# Antibody Fv mutations against an Arsenicicoccus FeoA-like protein

The target is the ferrous iron transporter FeoA-like domain-containing protein from Arsenicicoccus, or possibly one domain of it.

Target sequence: MTSTTLQAAPPRKPVRLGLVDLPLAPRRRLAELGLRTGATVEVLHLTAGGGRVVAVAGARIALDRSTAAGIQVFVPEGRAV

Starting Fv, numbered sequentially along each chain: VH: QVQLQQSGADLVRPGASVKLSCTASGFTITKNMIHWVKQRPEQGLEWIGRIYPEIGSIKYAPKFQDKATLTADTSSNTAYLQLSSLTSEDTAVYYCGRGFLLDSWGQGTTLTVSS VL: DIVMTQSQKLMSTSVGDRVSITCKASQIIDQEIAWYQQKPGQSPKPLIYLASNRYTGVPDRFTGSGSGTDFTLTINNVQSDDLADYFCLQLFDPPLTFGAGTKLELK

All structures and outcomes here are computed predictions, untested by experiment.

## Trial 1: VH glutamate 54 to tyrosine, VH isoleucine 55 to tyrosine, VL leucine 50 to isoleucine

These mutations likely make the binder much looser than the starting design, which remains the template. In the template, VH Glu54 grazes target Gln7 and Ala69, VH Ile55 rests on target Ser66, and VL Leu50 covers target Leu19, Thr37 and Phe74. The variant has no reliable modelled placement, so its contacts cannot explain the result.

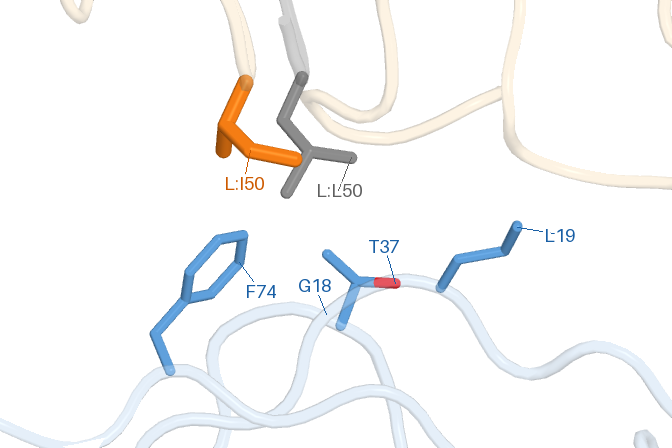
VL leucine 50 to isoleucine near target Leu19, Thr37 and Phe74, with the old side chain gray, the new one orange and target residues blue. Each close-up shows one of several predicted models, with close polar atoms joined by dashes; the discussion ignores those that don't recur across predictions.

## Trial 2: VH methionine 33 to tyrosine, VH phenylalanine 100 to asparagine, VL glutamate 32 to phenylalanine

With these mutations, predicted binding drops steeply, and the template stays. VH Phe100, in CDR-H3, lies against target Thr5, Leu19, Asp21, Gly70, Ile71 and Gln72; the smaller, polar asparagine keeps only Gln72. The binder shifts, VH Tyr33 leaves target Asp21 for Thr5 and the Ala69 backbone, and VL Phe32 cannot make glutamate's hydrogen bond to target Thr37. Any of these changes may contribute.

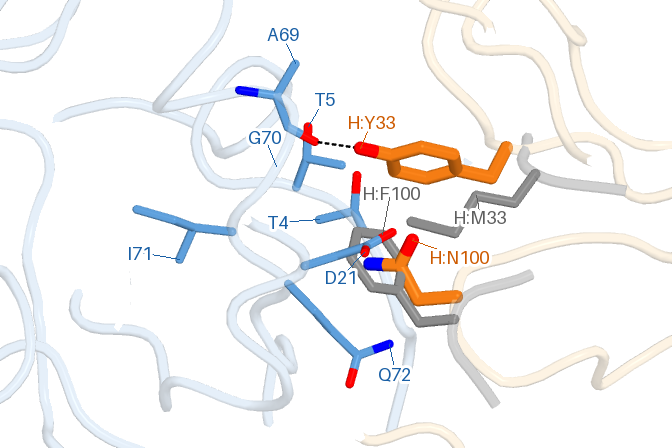
VH phenylalanine 100 to asparagine and methionine 33 to tyrosine near target Thr5, Asp21, Ala69 and Gln72.

## Trial 3: VH phenylalanine 100 to methionine

The binder bearing VH Met100 is predicted to engage the target far less tightly than the template, which is kept. Methionine retains every neighbor except target Thr5. The penalty suggests that hydrophobicity alone is insufficient, and that a flat, rigid ring fits this surface better than a flexible chain.

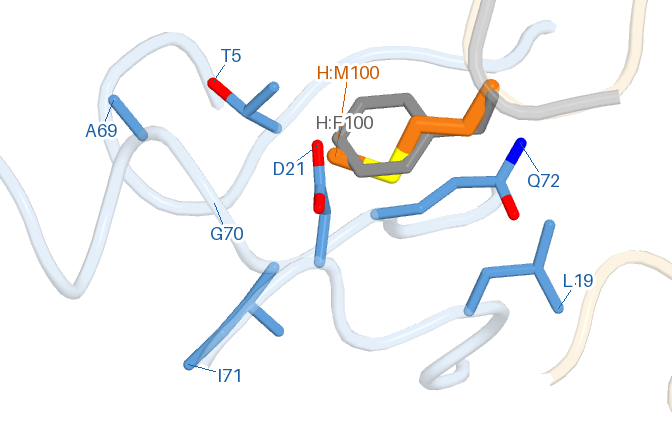
VH phenylalanine 100 to methionine near target Thr5, Leu19, Gly70 and Ile71.

## Trial 4: VH methionine 33 to arginine, VH glutamate 54 to tyrosine, VL aspartate 30 to glutamate

These mutations move predicted binding upward, and all three enter the template. In CDR-H1, Met33 merely lies against target Asp21. Arginine adds a salt bridge to it, joining those from VH Arg50 and Lys59, and hydrogen bonds to the target's Ala69 backbone. In CDR-H2, Tyr54 turns a glancing contact into packing against target Gln7, Arg65 and Ala69. VL Glu30 only brushes target Thr37. Charge pairing and broader packing could both account for the gain.

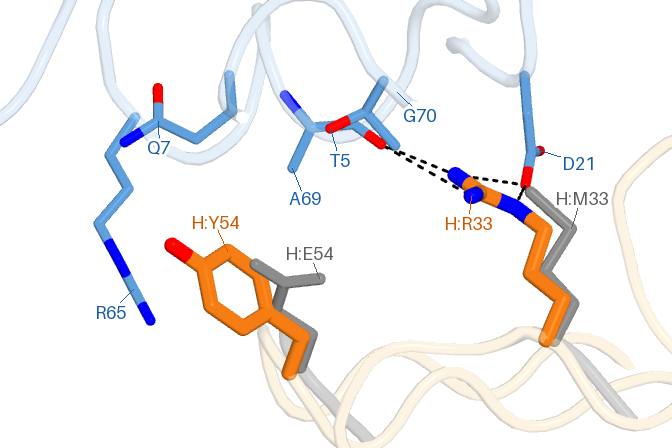
VH methionine 33 to arginine and glutamate 54 to tyrosine near target Gln7, Asp21, Arg65 and Ala69.

## Trial 5: VH tyrosine 52 to tryptophan, VL leucine 50 to tyrosine, VL aspartate 93 to asparagine

This combination likely loosens binding greatly and is dropped. VH Trp52 gives up tyrosine's hydrogen bond to the target's Ala69 backbone, while VL Asn93 makes only faint contacts. VL Tyr50 gains hydrogen bonds to target Gln72 and the Leu19 backbone. The larger rings may crowd the interface, but the contacts do not clearly explain so large a loss.

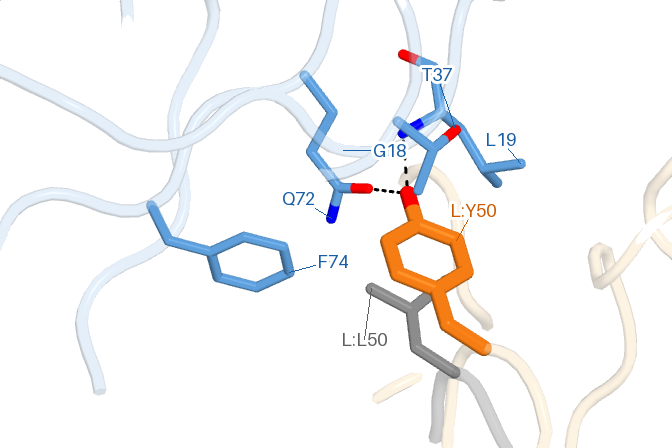
VL leucine 50 to tyrosine near target Leu19, Thr37, Gln72 and Phe74.

## Trial 6: VL glutamine 31 to valine

With VL Val31, modelled binding holds about steady, and the template keeps glutamine. The shorter valine scarcely reaches target Thr37, on which glutamine rests, so this CDR-L1 contact appears to contribute little.

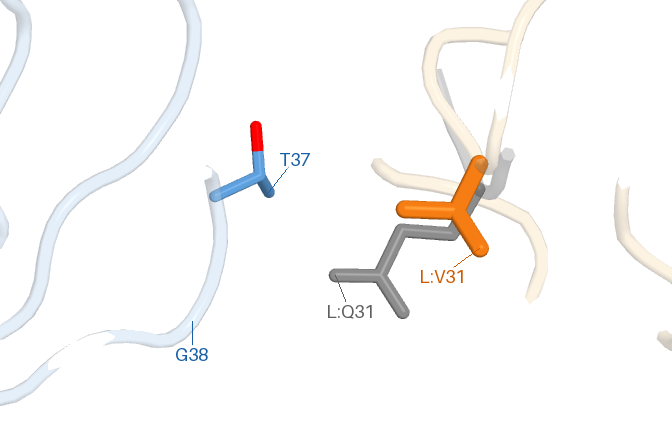
VL glutamine 31 to valine near target Thr37 and Gly38.

## Trial 7: VH tyrosine 54 to tryptophan, VH isoleucine 55 to proline, VL phenylalanine 92 to methionine

The binder bearing these mutations is expected to hold the target less tightly than the template, which stands. VH Trp54 loses target Ala69, and VH Pro55 contacts Ala69 instead of Ser66. Proline may also constrain CDR-H2 unfavorably. VL Met92 preserves the hydrogen bond to target Arg27, which comes from the binder's backbone.

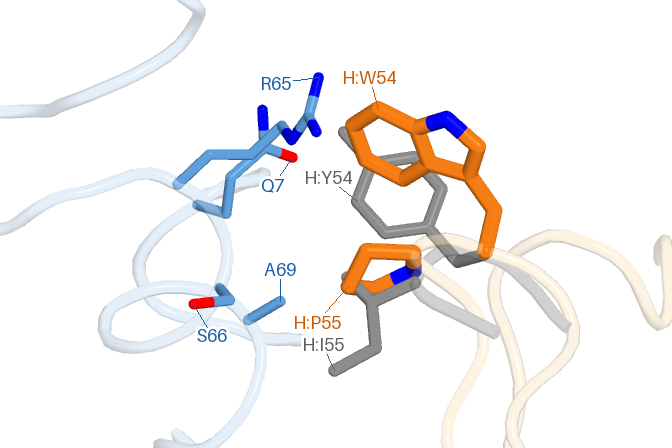
VH tyrosine 54 to tryptophan and isoleucine 55 to proline near target Gln7, Arg65, Ser66 and Ala69.

## Trial 8: VH tyrosine 52 to phenylalanine, VH tyrosine 54 to leucine, VL tyrosine 49 to aspartate

These mutations send predicted binding sharply downward, and none is kept. VH Phe52 lacks the hydroxyl that bonds to target Ala69. VH Leu54 loses the ring's packing, making only a backbone hydrogen bond to target Arg65. VL Asp49 and VH Leu101 both lose target Phe74. The damage may be cumulative.

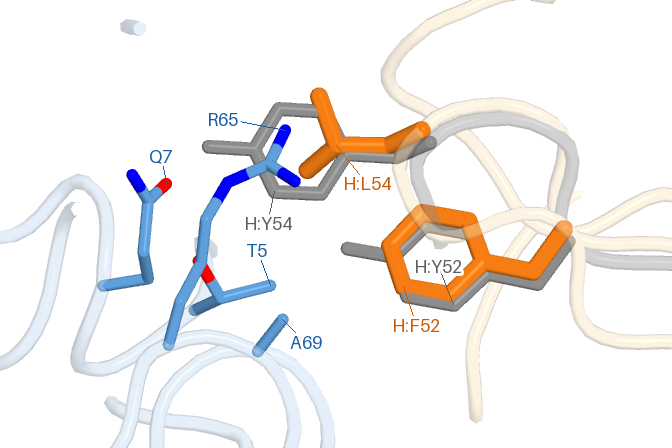
VH tyrosine 54 to leucine and tyrosine 52 to phenylalanine near target Gln7, Arg65 and Ala69.

## Trial 9: VL glutamate 30 to aspartate

Restoring VL Asp30 likely makes the binder neither tighter nor looser, so Glu30 stays. The faint touch on target Thr37 disappears, as does VH Leu101's contact with target Gln72. This reversal suggests that the gain in trial 4 comes from one or both VH mutations.

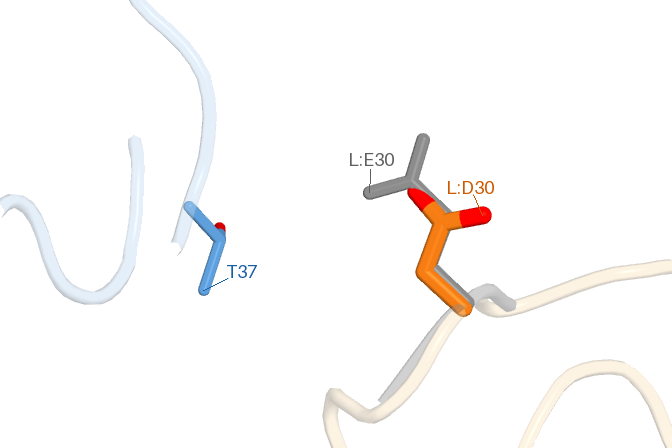
VL glutamate 30 to aspartate near target Thr37.

## Trial 10: VH phenylalanine 100 to arginine, VL glutamate 32 to aspartate, VL tyrosine 49 to methionine

With this set, binding falls steeply in the model, and the template is unchanged. No dependable complex emerges, so new contacts are unknown. Arginine may be a poor substitute for the ring beside target Leu19 and Ile71, but the trial cannot separate the three mutations.

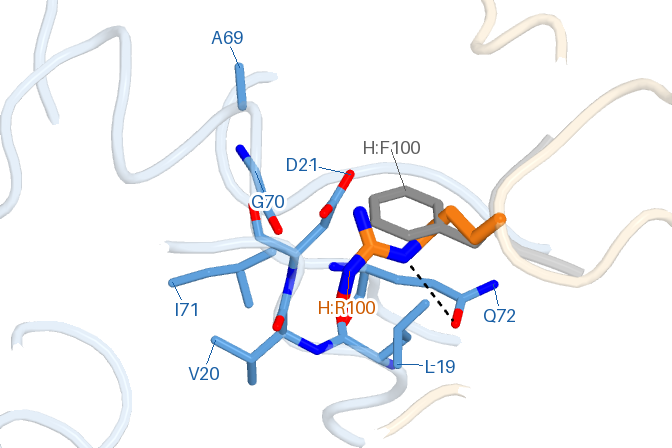
VH phenylalanine 100 to arginine near target Leu19, Asp21 and Ile71.

## Trial 11: VH tyrosine 52 to leucine, VH tyrosine 54 to leucine, VH phenylalanine 100 to proline

The binder bearing these mutations is predicted to bind far more weakly than the template and is discarded. Its position on the target is uncertain. It lacks three rings that cover target Ala69 and the neighboring strand surface, a plausible but unconfirmed cause.

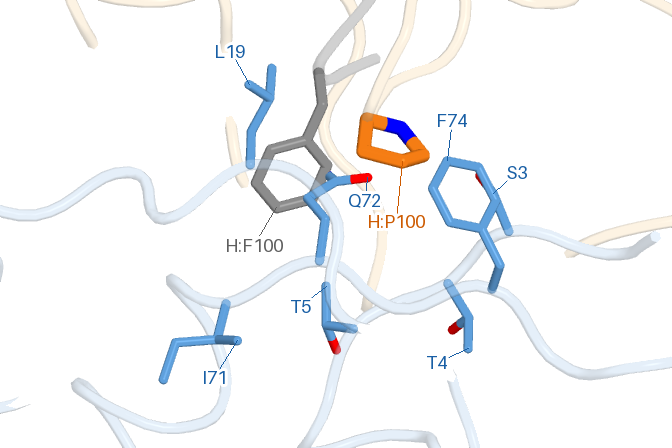
VH phenylalanine 100 to proline near target Thr5, Leu19, Ile71 and Gln72.

## Trial 12: VL leucine 91 to phenylalanine

VL Phe91 moves predicted binding in neither direction, and leucine stays. Both side chains lie against target Leu19, so this CDR-L3 position seems to accept either hydrophobic shape. VH Leu101 loses target Gln72 and Phe74 without an evident net cost.

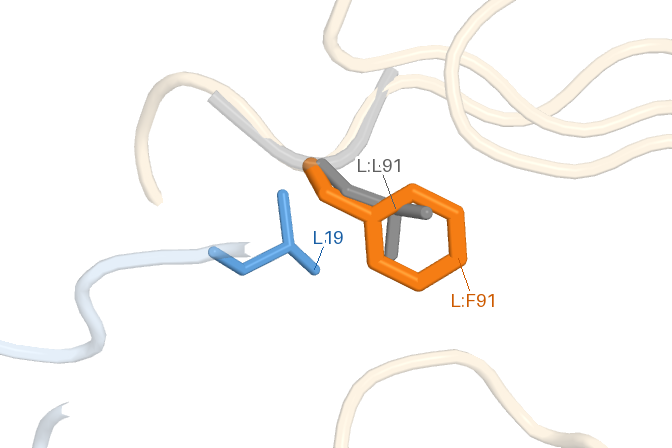
VL leucine 91 to phenylalanine near target Leu19.

## Trial 13: VL glutamate 32 to aspartate

VL Asp32 likely makes the binder tighter and joins the template. It keeps glutamate's contact with target Leu19 but exchanges the hydrogen bond to Thr37 for a salt bridge with Arg27. VL Glu30 now pairs with that arginine too, and VL Asp93 settles against target Leu24. The shorter side chain seems to position the same charge better. The loss in trial 10 therefore probably stems from the other mutations there.

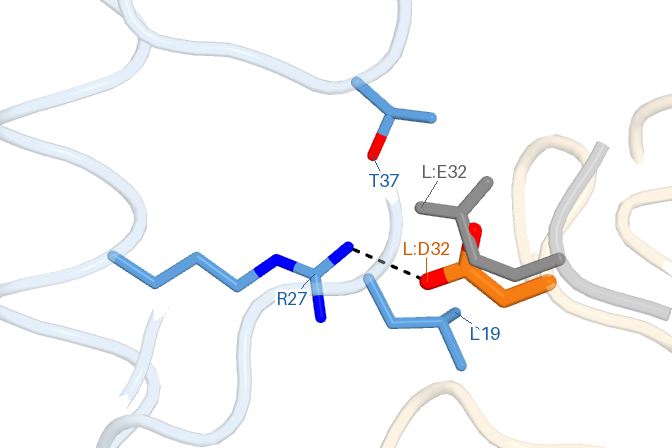
VL glutamate 32 to aspartate near target Leu19, Arg27 and Thr37.

## Trial 14: VL tyrosine 49 to arginine

With VL Arg49, computed binding is essentially unchanged, and tyrosine is retained. Both residues reach target Phe74 from the framework. Arginine's long chain and flat guanidinium group can apparently stand in for a ring, whereas the short aspartate in trial 8 loses this contact.

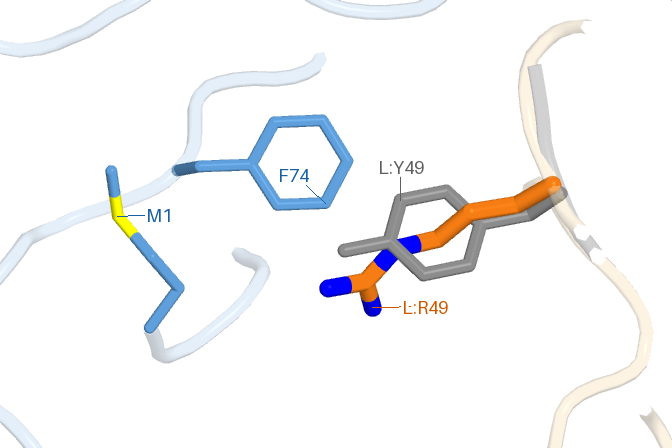
VL tyrosine 49 to arginine near target Met1 and Phe74.

## Trial 15: VH tyrosine 54 to phenylalanine, VH phenylalanine 100 to tyrosine, VH leucine 101 to aspartate

The binder bearing this trio is expected to engage the target much less tightly than the template and is set aside. The model finds no convincing arrangement. Aspartate puts a charge where Leu101 meets target Leu19 and Phe74, which could be costly, though the hydroxyl changes at 54 and 100 may also matter.

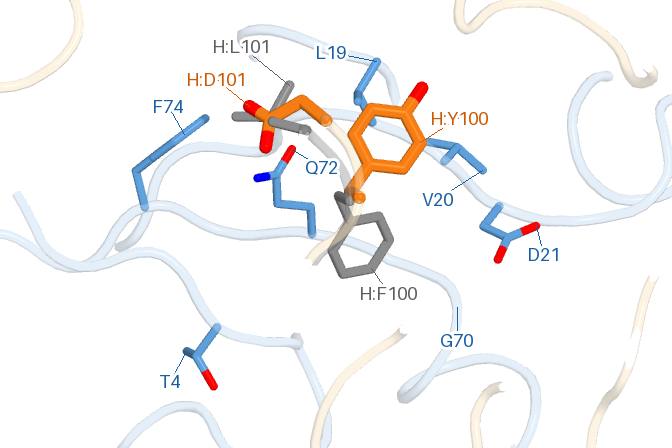
VH phenylalanine 100 to tyrosine and leucine 101 to aspartate, laid onto the template's pose, near target Leu19, Asp21, Gln72 and Phe74.

## Trial 16: VH isoleucine 55 to alanine, VH phenylalanine 100 to serine, VL leucine 50 to threonine

These mutations push predicted binding far downward, leaving the template in place. VH Ala55 loses target Ser66, and VL Thr50 keeps only target Thr37. VH Ser100 hydrogen bonds to target Asp21 but abandons most of the ring's surface, while VH Arg50 and Lys59 lose their salt bridges. The new polar contacts apparently cannot repay these losses.

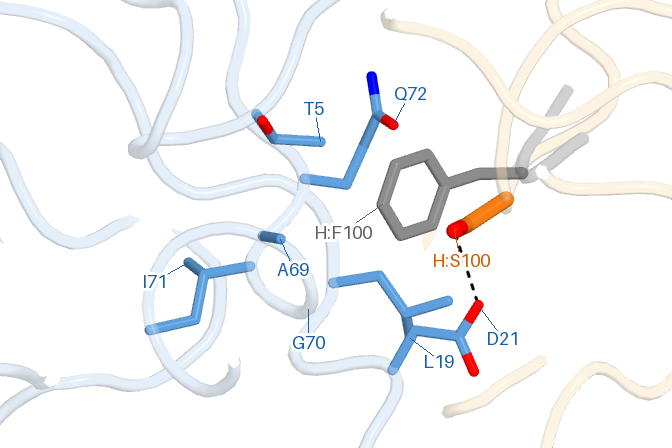
VH phenylalanine 100 to serine near target Leu19, Asp21, Ile71 and Gln72.

## Trial 17: VH leucine 101 to tryptophan

VH Trp101 likely makes the binder looser, so leucine stays. Tryptophan keeps target Leu19 and hydrogen bonds to Gln72, but loses Phe74. VL Leu50 also loses target Leu19 and Phe74, and VL Gln31 loses Thr37, suggesting that the bulky ring disturbs neighboring packing.

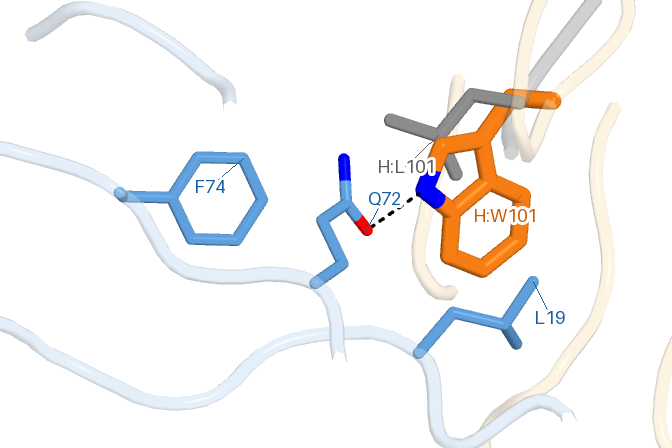
VH leucine 101 to tryptophan near target Leu19, Gln72 and Phe74.

## The final design

The best design is the template from trial 13, carrying VH Arg33, VH Tyr54, VL Glu30 and VL Asp32. Its interface is confidently modelled, and its predicted binding is far better than the starting design's.

Final Fv: VH: QVQLQQSGADLVRPGASVKLSCTASGFTITKNRIHWVKQRPEQGLEWIGRIYPYIGSIKYAPKFQDKATLTADTSSNTAYLQLSSLTSEDTAVYYCGRGFLLDSWGQGTTLTVSS VL: DIVMTQSQKLMSTSVGDRVSITCKASQIIEQDIAWYQQKPGQSPKPLIYLASNRYTGVPDRFTGSGSGTDFTLTINNVQSDDLADYFCLQLFDPPLTFGAGTKLELK

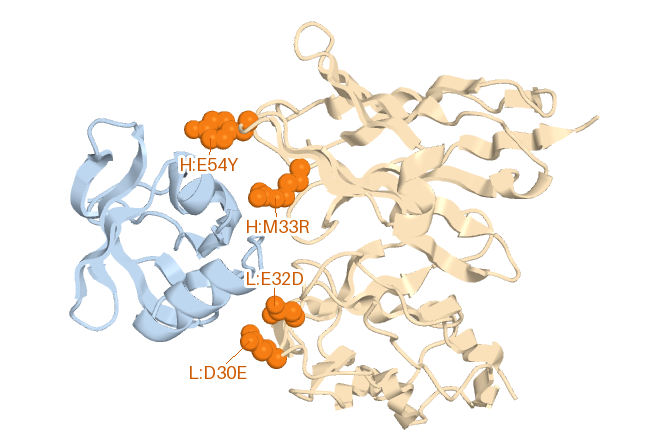
The final complex, with the target pale blue, the binder pale orange and side chains that differ from the start as orange spheres.

## What the target wants from a binder

The predictions favor a hydrophobic center on target Leu19, Ile71 and Phe74, covered by VH Phe100, VH Leu101 and VL Leu50. Every variant replacing Phe100 fares far worse, although only methionine is tested alone.

Around this center, they favor complementary charge: basic residues at VH 33, 50 and 59 for target Asp21, and acidic residues at VL 30 and 32 for target Arg27, with aspartate preferred at 32. Tyrosines at VH 52 and 54 suit the helical surface around target Arg65 and Ala69, though that evidence comes from combined mutations. VL 31, 49 and 91 allow some variation.

The predictions argue against replacing the ring at VH 100, enlarging VH 101 to tryptophan, or giving up central packing for an extra hydrogen bond.